# Shaping a nanobody against a DUF1488 protein

Our target is a DUF1488 domain-containing protein from the Sinorhizobium/Ensifer group: MTKKLDWIVSAAVRYHGVTFSVPRPGRHDEILRPLYQLNAAAAVNGEEGFLTRTGHFLDRREAKRLAVEAGQFRKSARPETDELYTEDLW

Our binder starts as this 123-residue nanobody: QVQLQESGGGLVQPGGSLRLSCAASGDISNIKSWGWYRQAPGHQRELVAVKRSSGFEIYTESVKGRFTISRDNARKMVYLQMNSLKPEDTAVYYCNALPYSASGASPDSYGYWGQGTQVTVSS

Computed backbone of the complex, before any changes:
């Protein structure tokens, strides 16, 4: 039994109200590489973030807070900051 | 507020190499991508290389395999290593830092820009 109501399920990029995502254990480059071929502006300018179980897009700082609350944050080789990266999750 | 200063440009013979440096000052905590763009006389500014916060790198086709973007976040530096230079690479090179693009605006319309450094590749 958990207390969490929401948690991170996908890496995501949002551009002009459209969200592109890959489920865990996917990473942002799996989104950005094909996106660059289809729409270079989206790959350069798109907002990197995450999708939650309930379908919300969170930026890296919002996602860090949720991942910590949800018990998803794990130690990685990356220096800890206030931003979440896929290395911190899977 | 972020300010950017490029250095490392100059005159080089075809086939030569240069390393451009971009020093950032100010609070870079909100920068989501770093880039190098170039502009030759009579041409629009064009993307050369971009490095996203995810580590994903984007290169224009004409420089792939010859140019490498890199970042030293601790020193607030962005570099462009340019190898096998060609006369067609002659341009003013600009460093760019993009904090967010909530509306999808292009880097030309949004973000921080340096003043540029001239690269001239000539026999």
């Amino acid at each position: 039994m958990t207390k969490k109501l929401d948690w991170i399920v996908s890496a995501a990029v949002r551009y002009h109200g459209v969200t592109f995502s890959v489920p865990r254990p996917g990473r942002h480059d799996e989104i950005l590489r094909p996106l660059y071929q289809l729409n270079a502006a989206a790959a350069v300018n798109g907002e990197e973030g995450f999708l939650t179980r309930t379908g919300h897009f969170l930026d890296r700082r919002e996602a860090k807070r949720l991942a910590v609350e949800a018990g998803q944050f794990r130690k990685s080789a990356r220096p800890e900051t206030d931003e979440l990266y896929t290395e911190d999750l899977w | 507020q972020v300010q950017l200063q490029e250095s490392g440009g100059g005159l080089v013979q075809p086939g030569g190499s240069l390393r451009l440096s971009c020093a950032a000052s100010g609070d870079i905590s909100n920068i989501k991508s770093w880039g190098w763009y170039r502009q030759a006389p009579g041409h629009q500014r064009e993307l050369v290389a971009v490095k996203r916060s995810s580590g994903f790198e984007i290169y224009t086709e004409s420089v792939k395999g010859r140019f490498t973007i890199s970042r030293d976040n601790a020193r607030k530096m962005v570099y462009l290593q340019m190898n096998s230079l060609k006369p067609e690479d002659t341009a003013v090179y600009y460093c760019n830092a993009l904090p967010y693009s909530a509306s999808g605006a292009s880097p030309d319309s949004y973000g921080y820009w340096g003043q540029g450094t001239q690269v001239t590749v000539s026999s």

Residues are numbered sequentially along each chain, without an antibody numbering scheme. Every structure and outcome here is computed, and none is measured.

Let's look at the site. The binder's CDR2 loop places R52, S53 and S54 around the target's E48, a strand residue, while F56 and I58 lie against a helical surface that includes the target's L32, Y36 and V44. From CDR1, N30 reaches the target's R61, and K32 the backbone of its N45. CDR3 rests L98 and P107 on that same N45, and Y100 on the target's E47.

Each variant is built on the running best and compared with it, beginning with the starting design.

## S101->D

We begin in CDR3 with S101->D, which leaves predicted binding about the same. Neither serine nor aspartate keeps a steady contact with the target, so the new negative charge has no evident partner. We keep the serine.

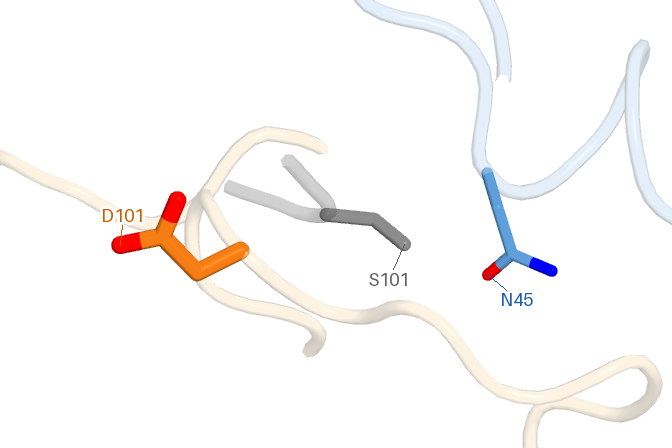
S101->D near the target's N45, with the old side chain in gray, the new one in orange and the target in blue. The close-ups each come from a single predicted structure, whose polar contacts are dashed; the description keeps to bonds found in a majority of the models.

## S54->N

S54->N, in CDR2, is predicted to weaken binding severely. The serine fits against the target's H28 and hydrogen-bonds to its E48 through both backbone and side chain. With asparagine, no reliable binding arrangement emerges. Asparagine can also form hydrogen bonds, so its extra bulk may be the difficulty. S54 stays.

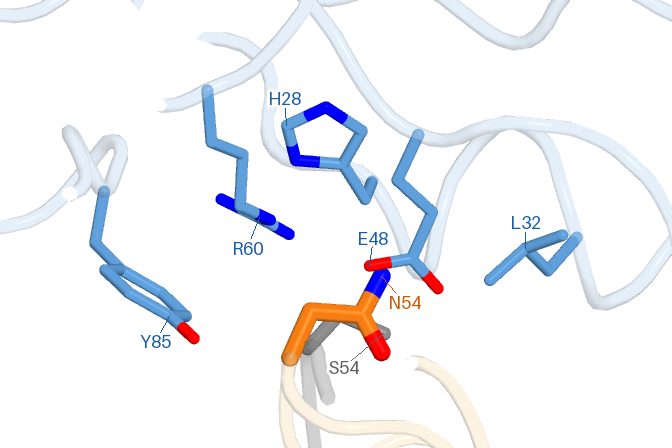
S54->N laid onto the earlier design's pose, among the target's H28, L32, E48, R60 and Y85.

## G111->A

G111->A, in CDR3, comes out ahead in the prediction and becomes the running best. The contacts don't tell us why: neither residue engages the target, and the binder's R52 even loses a hydrogen bond to the target's V44 backbone. Alanine restricts the backbone more than glycine, so perhaps it steadies the loop.

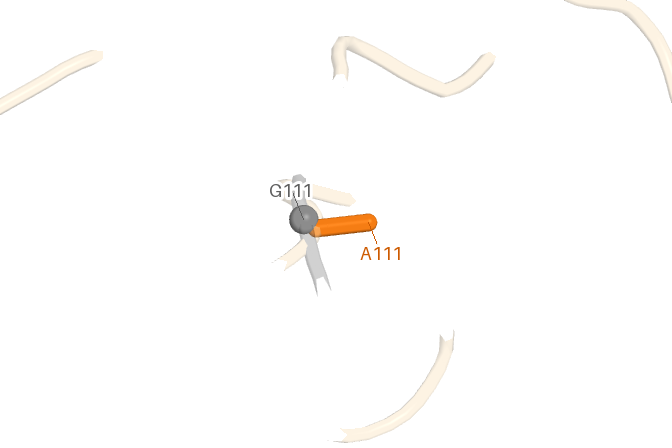
G111->A, with no target residue close enough to be drawn.

## K32->R/L98->I/S103->G

Together, K32->R/L98->I/S103->G make little difference to expected affinity and are not kept. In CDR1, arginine retains lysine's hydrogen bond to the target's N45 backbone, adds the G46 backbone and lies against E47. In CDR3, isoleucine only grazes the target's V44 and N45, where leucine sat against N45, and glycine gives up serine's faint touch on the target's R14. Gains and losses may cancel.

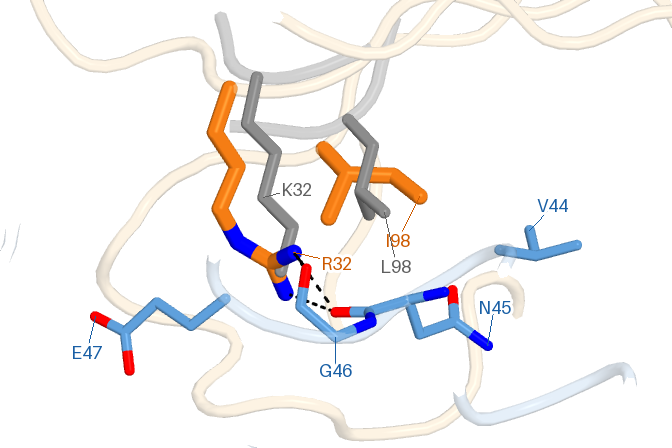
K32->R/L98->I beside the target's V44, N45, G46 and E47.

## N30->D

With N30->D in CDR1, the prediction comes out about level. A hydrogen bond to the target's R61 becomes a salt bridge. That sounds attractive, but charged groups must shed water to pair up, which may offset the benefit. We stay with asparagine.

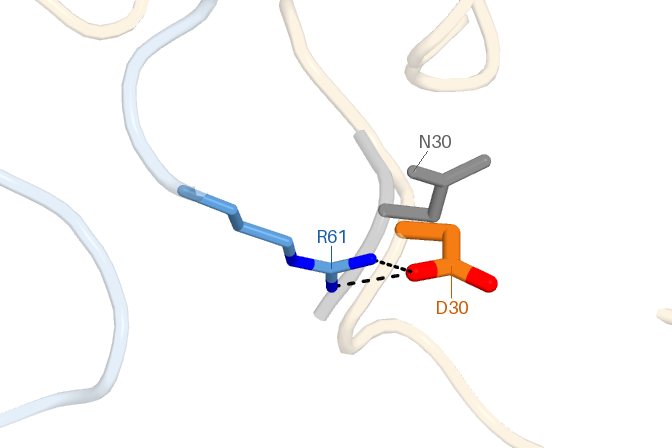
N30->D next to the target's R61.

## R52->F

R52->F is expected to reduce affinity sharply. Consider what this CDR2 arginine does on the target: it forms a salt bridge with E48, hydrogen-bonds to the backbones of A43 and G46, and nestles against L32 and V44. Phenylalanine offers neither charge nor side-chain hydrogen bonds, which plausibly explains why the variant cannot be placed with confidence. We discard it.

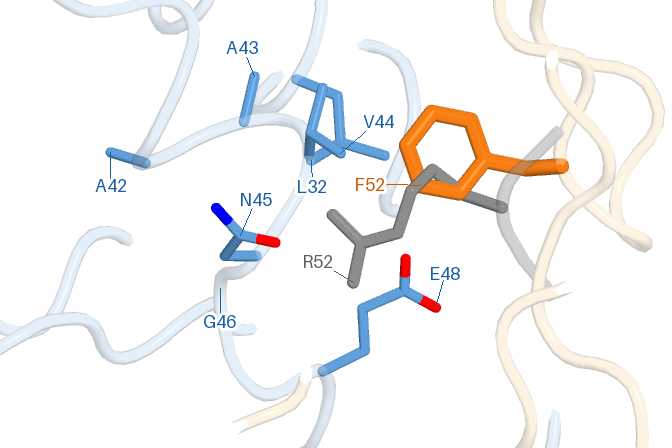
R52->F among target residues including L32, A43, V44, G46 and E48.

## R52->T

At the same position, R52->T is predicted to diminish binding. Threonine still hydrogen-bonds to the target's E48, but the salt bridge, backbone bonds and packing disappear. The setback is milder than with phenylalanine, suggesting that a small polar group fits here while doing only part of arginine's job. R52 remains.

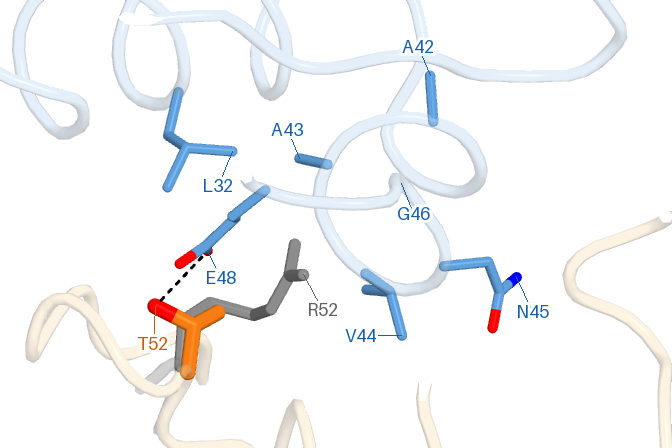
R52->T with the target's L32, E48 and the stretch from A42 to G46.

## V50->M/R52->Y/F56->E

The CDR2 combination V50->M/R52->Y/F56->E comes out far behind in the prediction and is dropped. It yields no dependable complex. Before, V50 lightly touched the target's V44, R52 paired with its E48, and F56 covered its D29, L32 and R33. Losing arginine and putting glutamate near the acidic D29 could both hurt, but we can't separate the effects.

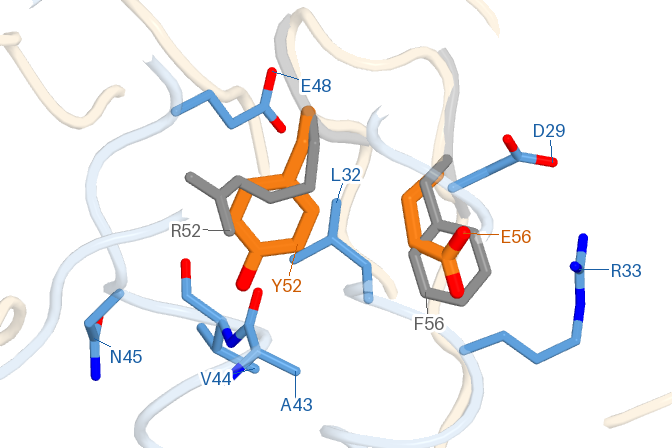
R52->Y/F56->E laid onto the earlier design's pose, near target residues including D29, L32, R33 and E48.

## F56->M/I58->L/L98->I

F56->M/I58->L/L98->I is predicted to weaken binding greatly, so the running best stands. The original residues meet the target around L32, Y36 and N45, respectively; the variant's placement is too uncertain to describe. All the replacements are hydrophobic, so shape seems to matter too. L98->I appeared earlier in a neutral combination, which tentatively points toward the CDR2 mutations.

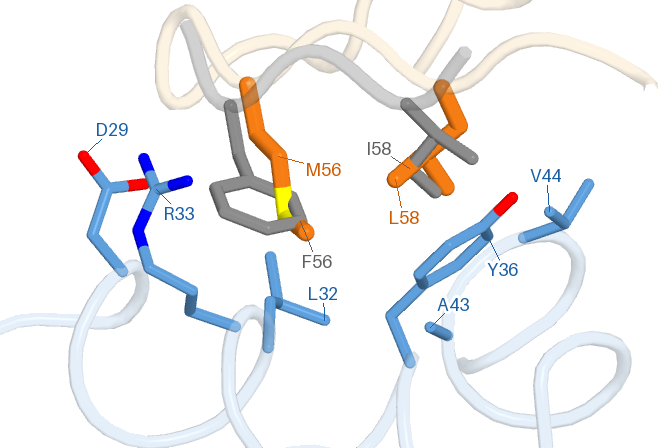
F56->M/I58->L by the target's D29, L32, R33, Y36, A43 and V44.

## I58->V

On its own, I58->V is expected to reduce affinity. Valine, one carbon smaller, keeps the target's Y36 but lets go of A43 and V44. Nearby, the binder's R52 and F56 lose their contacts with the target's L32 and D29, respectively, although V50 now meets V44. Valine may settle this part of CDR2 less favorably, and we keep isoleucine.

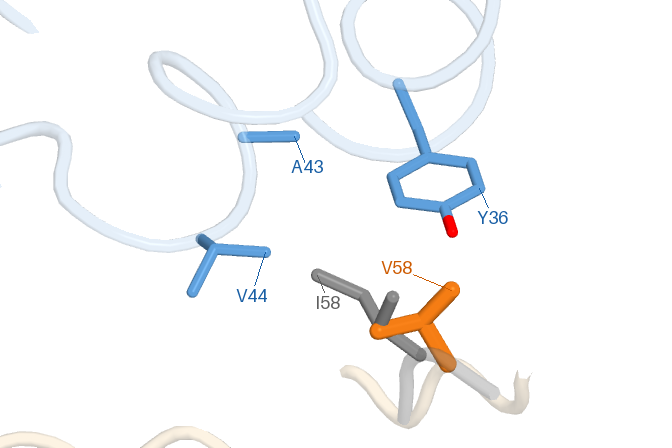
I58->V facing the target's Y36, A43 and V44.

## S53->V/L98->T/A105->S

S53->V/L98->T/A105->S comes out behind in the prediction and is set aside. Valine cannot make serine's hydrogen bond to the target's E48, and the neighboring S54 loses its own backbone bond to E48 and its contact with H28. In CDR3, T98 and S105 merely brush the target's N45 and H16. The disturbance around E48 is a plausible cause, though no mutation is isolated.

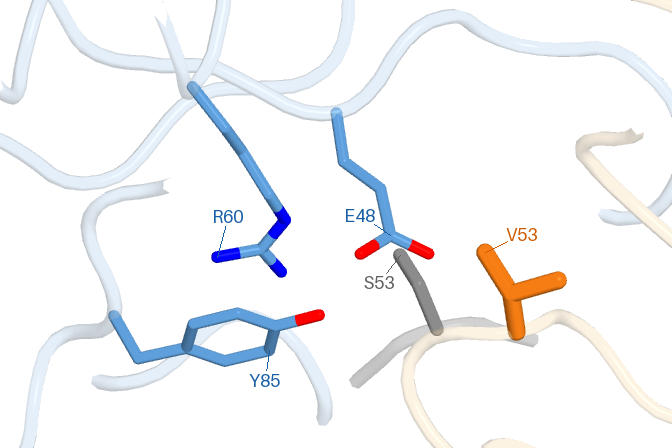
S53->V near the target's E48, R60 and Y85.

## I58->P

I58->P leaves predicted affinity roughly unchanged and is not adopted. Like valine, proline keeps the target's Y36 and loses A43 and V44, so those losses alone can't explain valine's result. This time the binder's R52 regains its bond to the target's V44 backbone, and S53 comes against the target's Y85. Those adjustments may compensate.

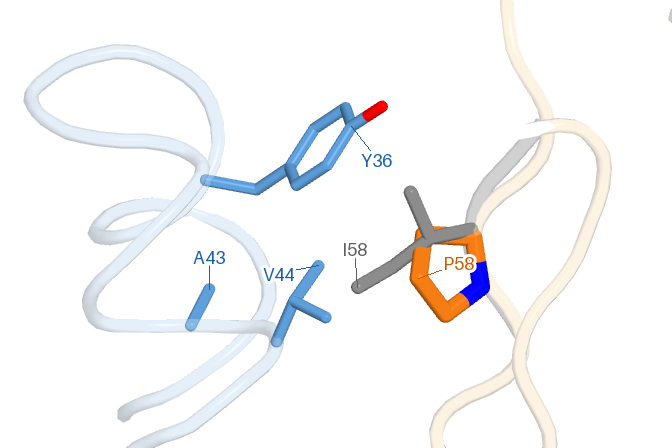
I58->P with the target's Y36, A43 and V44.

## N30->Q/R52->L/G104->H

N30->Q/R52->L/G104->H, spanning all three CDRs, is predicted to diminish binding drastically. No trustworthy pose remains. N30 had bonded to the target's R61 and G104 had skimmed its H16, but the natural suspect is leucine, which cannot reproduce R52's polar contacts around the target's E48. That fits the single mutations at 52, without clearing the other two. None is kept.

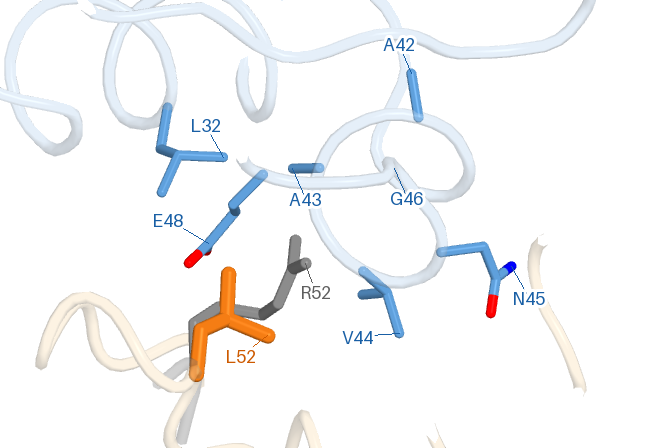
R52->L amid target residues including L32, A43, V44, G46 and E48.

## R52->Y/F56->Q/A105->H

R52->Y/F56->Q/A105->H is expected to reduce affinity steeply, and we leave it behind. A105 had no stable target contact, whereas the CDR2 mutations remove both the charge facing the target's E48 and the ring lying on its L32 and R33. Either loss could contribute to the lack of a convincing modelled complex.

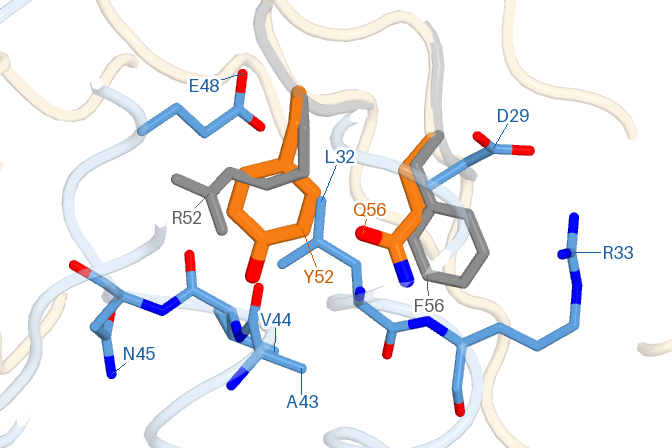
R52->Y/F56->Q laid onto the earlier design's pose, with target residues including D29, L32, R33 and E48.

## S53->P

S53->P is predicted to boost binding, and it joins G111->A in the running best. Proline trades serine's hydrogen bond to the target's E48 for packing against that residue, while the binder's R52 recovers its bond to the target's V44 backbone. So the serine hydroxyl appears dispensable. Proline's ring may hold CDR2 in a useful shape: S54 keeps its contacts here, unlike in the variant containing V53.

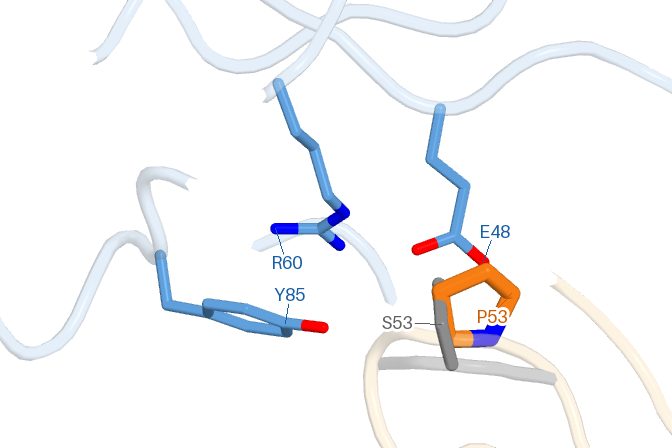
S53->P beside the target's E48, R60 and Y85.

## K32->R

Now K32->R is tried alone, and predicted binding hardly moves. In the running best, lysine only skims the target's N45, G46 and E47. Arginine hydrogen-bonds to the N45 and G46 backbones and rests on E47. Notice that a richer set of contacts need not improve the prediction. The running best is unchanged.

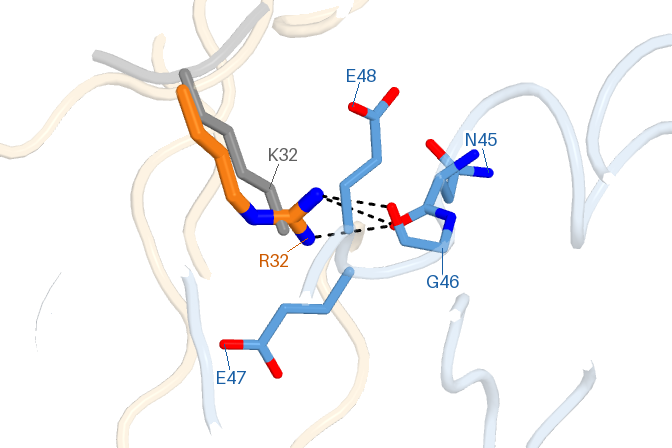
K32->R alongside the target's N45, G46, E47 and E48.

## K32->R/W34->M/S106->N

K32->R/W34->M/S106->N is expected to enhance affinity, and all three mutations enter the running best. Arginine makes the same contacts as it did alone. Positions 34 in CDR1 and 106 in CDR3 have no lasting target contact before or after, yet the binder's V50 and framework residue L47 now press against the target's V44.

Since arginine alone was neutral, at least one companion seems to matter, possibly in concert with it. Replacing the bulky tryptophan might let the surfaces settle closer, but no variant tests that separately.

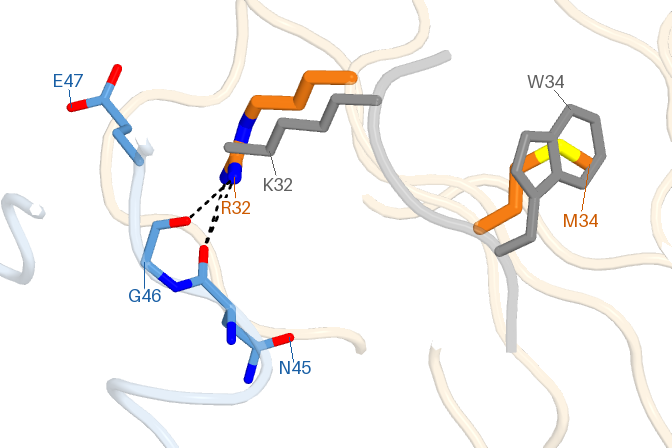
K32->R/W34->M with the target's N45, G46 and E47.

## F56->L/Y59->D/N106->P

F56->L/Y59->D/N106->P comes out far behind in the prediction and is not carried forward. Leucine holds the target's L32 and R33 but loses D29, and the binder's S54 slips off the target's H28. Position 59 still only grazes the target's Y36, while proline gains contact with its H16. A looser CDR2 fit could be responsible, as could the added charge or a constrained CDR3.

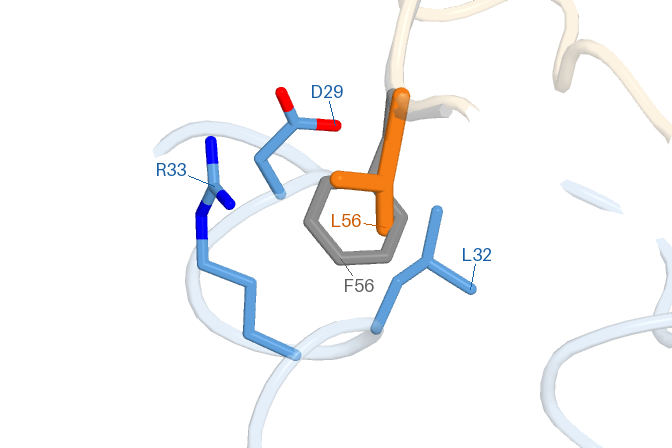
F56->L against the target's D29, L32 and R33.

## G104->F

G104->F, in CDR3, is predicted to weaken binding by a wide margin. Glycine lightly touched the target's H16 and E47; phenylalanine instead meets its T81 and D82, with the nanobody in a different pose. The original arrangement may lack room for the ring or depend on glycine's flexibility. We keep G104.

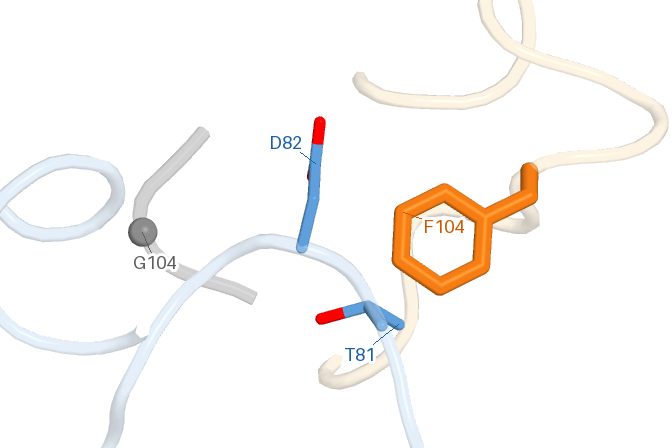
G104->F near the target's T81 and D82, with the old binder laid onto the new pose.

## The resulting design

The overall best carries K32->R/W34->M/S53->P/S106->N/G111->A: QVQLQESGGGLVQPGGSLRLSCAASGDISNIRSMGWYRQAPGHQRELVAVKRPSGFEIYTESVKGRFTISRDNARKMVYLQMNSLKPEDTAVYYCNALPYSASGANPDSYAYWGQGTQVTVSS

It comes out far ahead of the starting design in the prediction, with a confidently modelled interface. Whether it really binds is unknown.

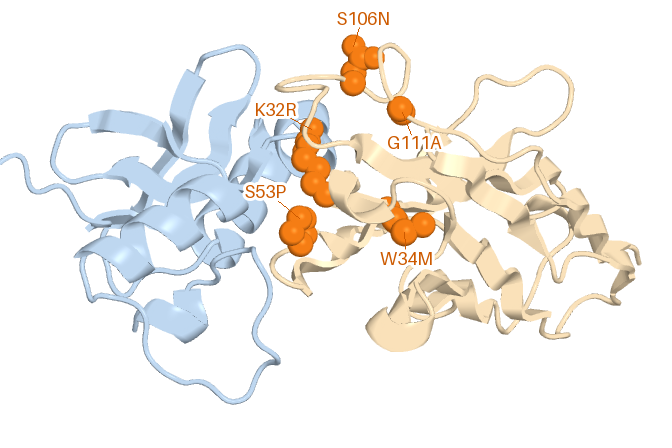
The whole final complex, with the target in pale blue, the binder in pale orange and side chains that differ from the start as orange spheres.

## What this target wants from a binder

The predictions favor an interface carried by CDR2. At binder position 52 they favor arginine, long and positive enough to pair with the target's E48 while bonding to the backbone of A43, V44 and G46. Beside it they prefer proline at 53 and a small hydrogen-bonding serine at 54. For the target's helical surface, they support isoleucine at 58, with proline tolerated, and aromatic F56, although F56 is only ever mutated in combinations.

Around that core, the favored design sets R32 along the target's N45 to E47, L47 and V50 on its V44, and L98 and P107 on its N45. Y100 hydrogen-bonds to the target's E83, and S103 to its R14 and E47. Positions without direct contact, such as 111, also deserve attention.

The predictions argue against replacing R52, putting asparagine at 54, trimming I58 to valine or placing a bulky ring at 104. They favor preserving the fit around the target's E48 over simply adding contacts at the edge.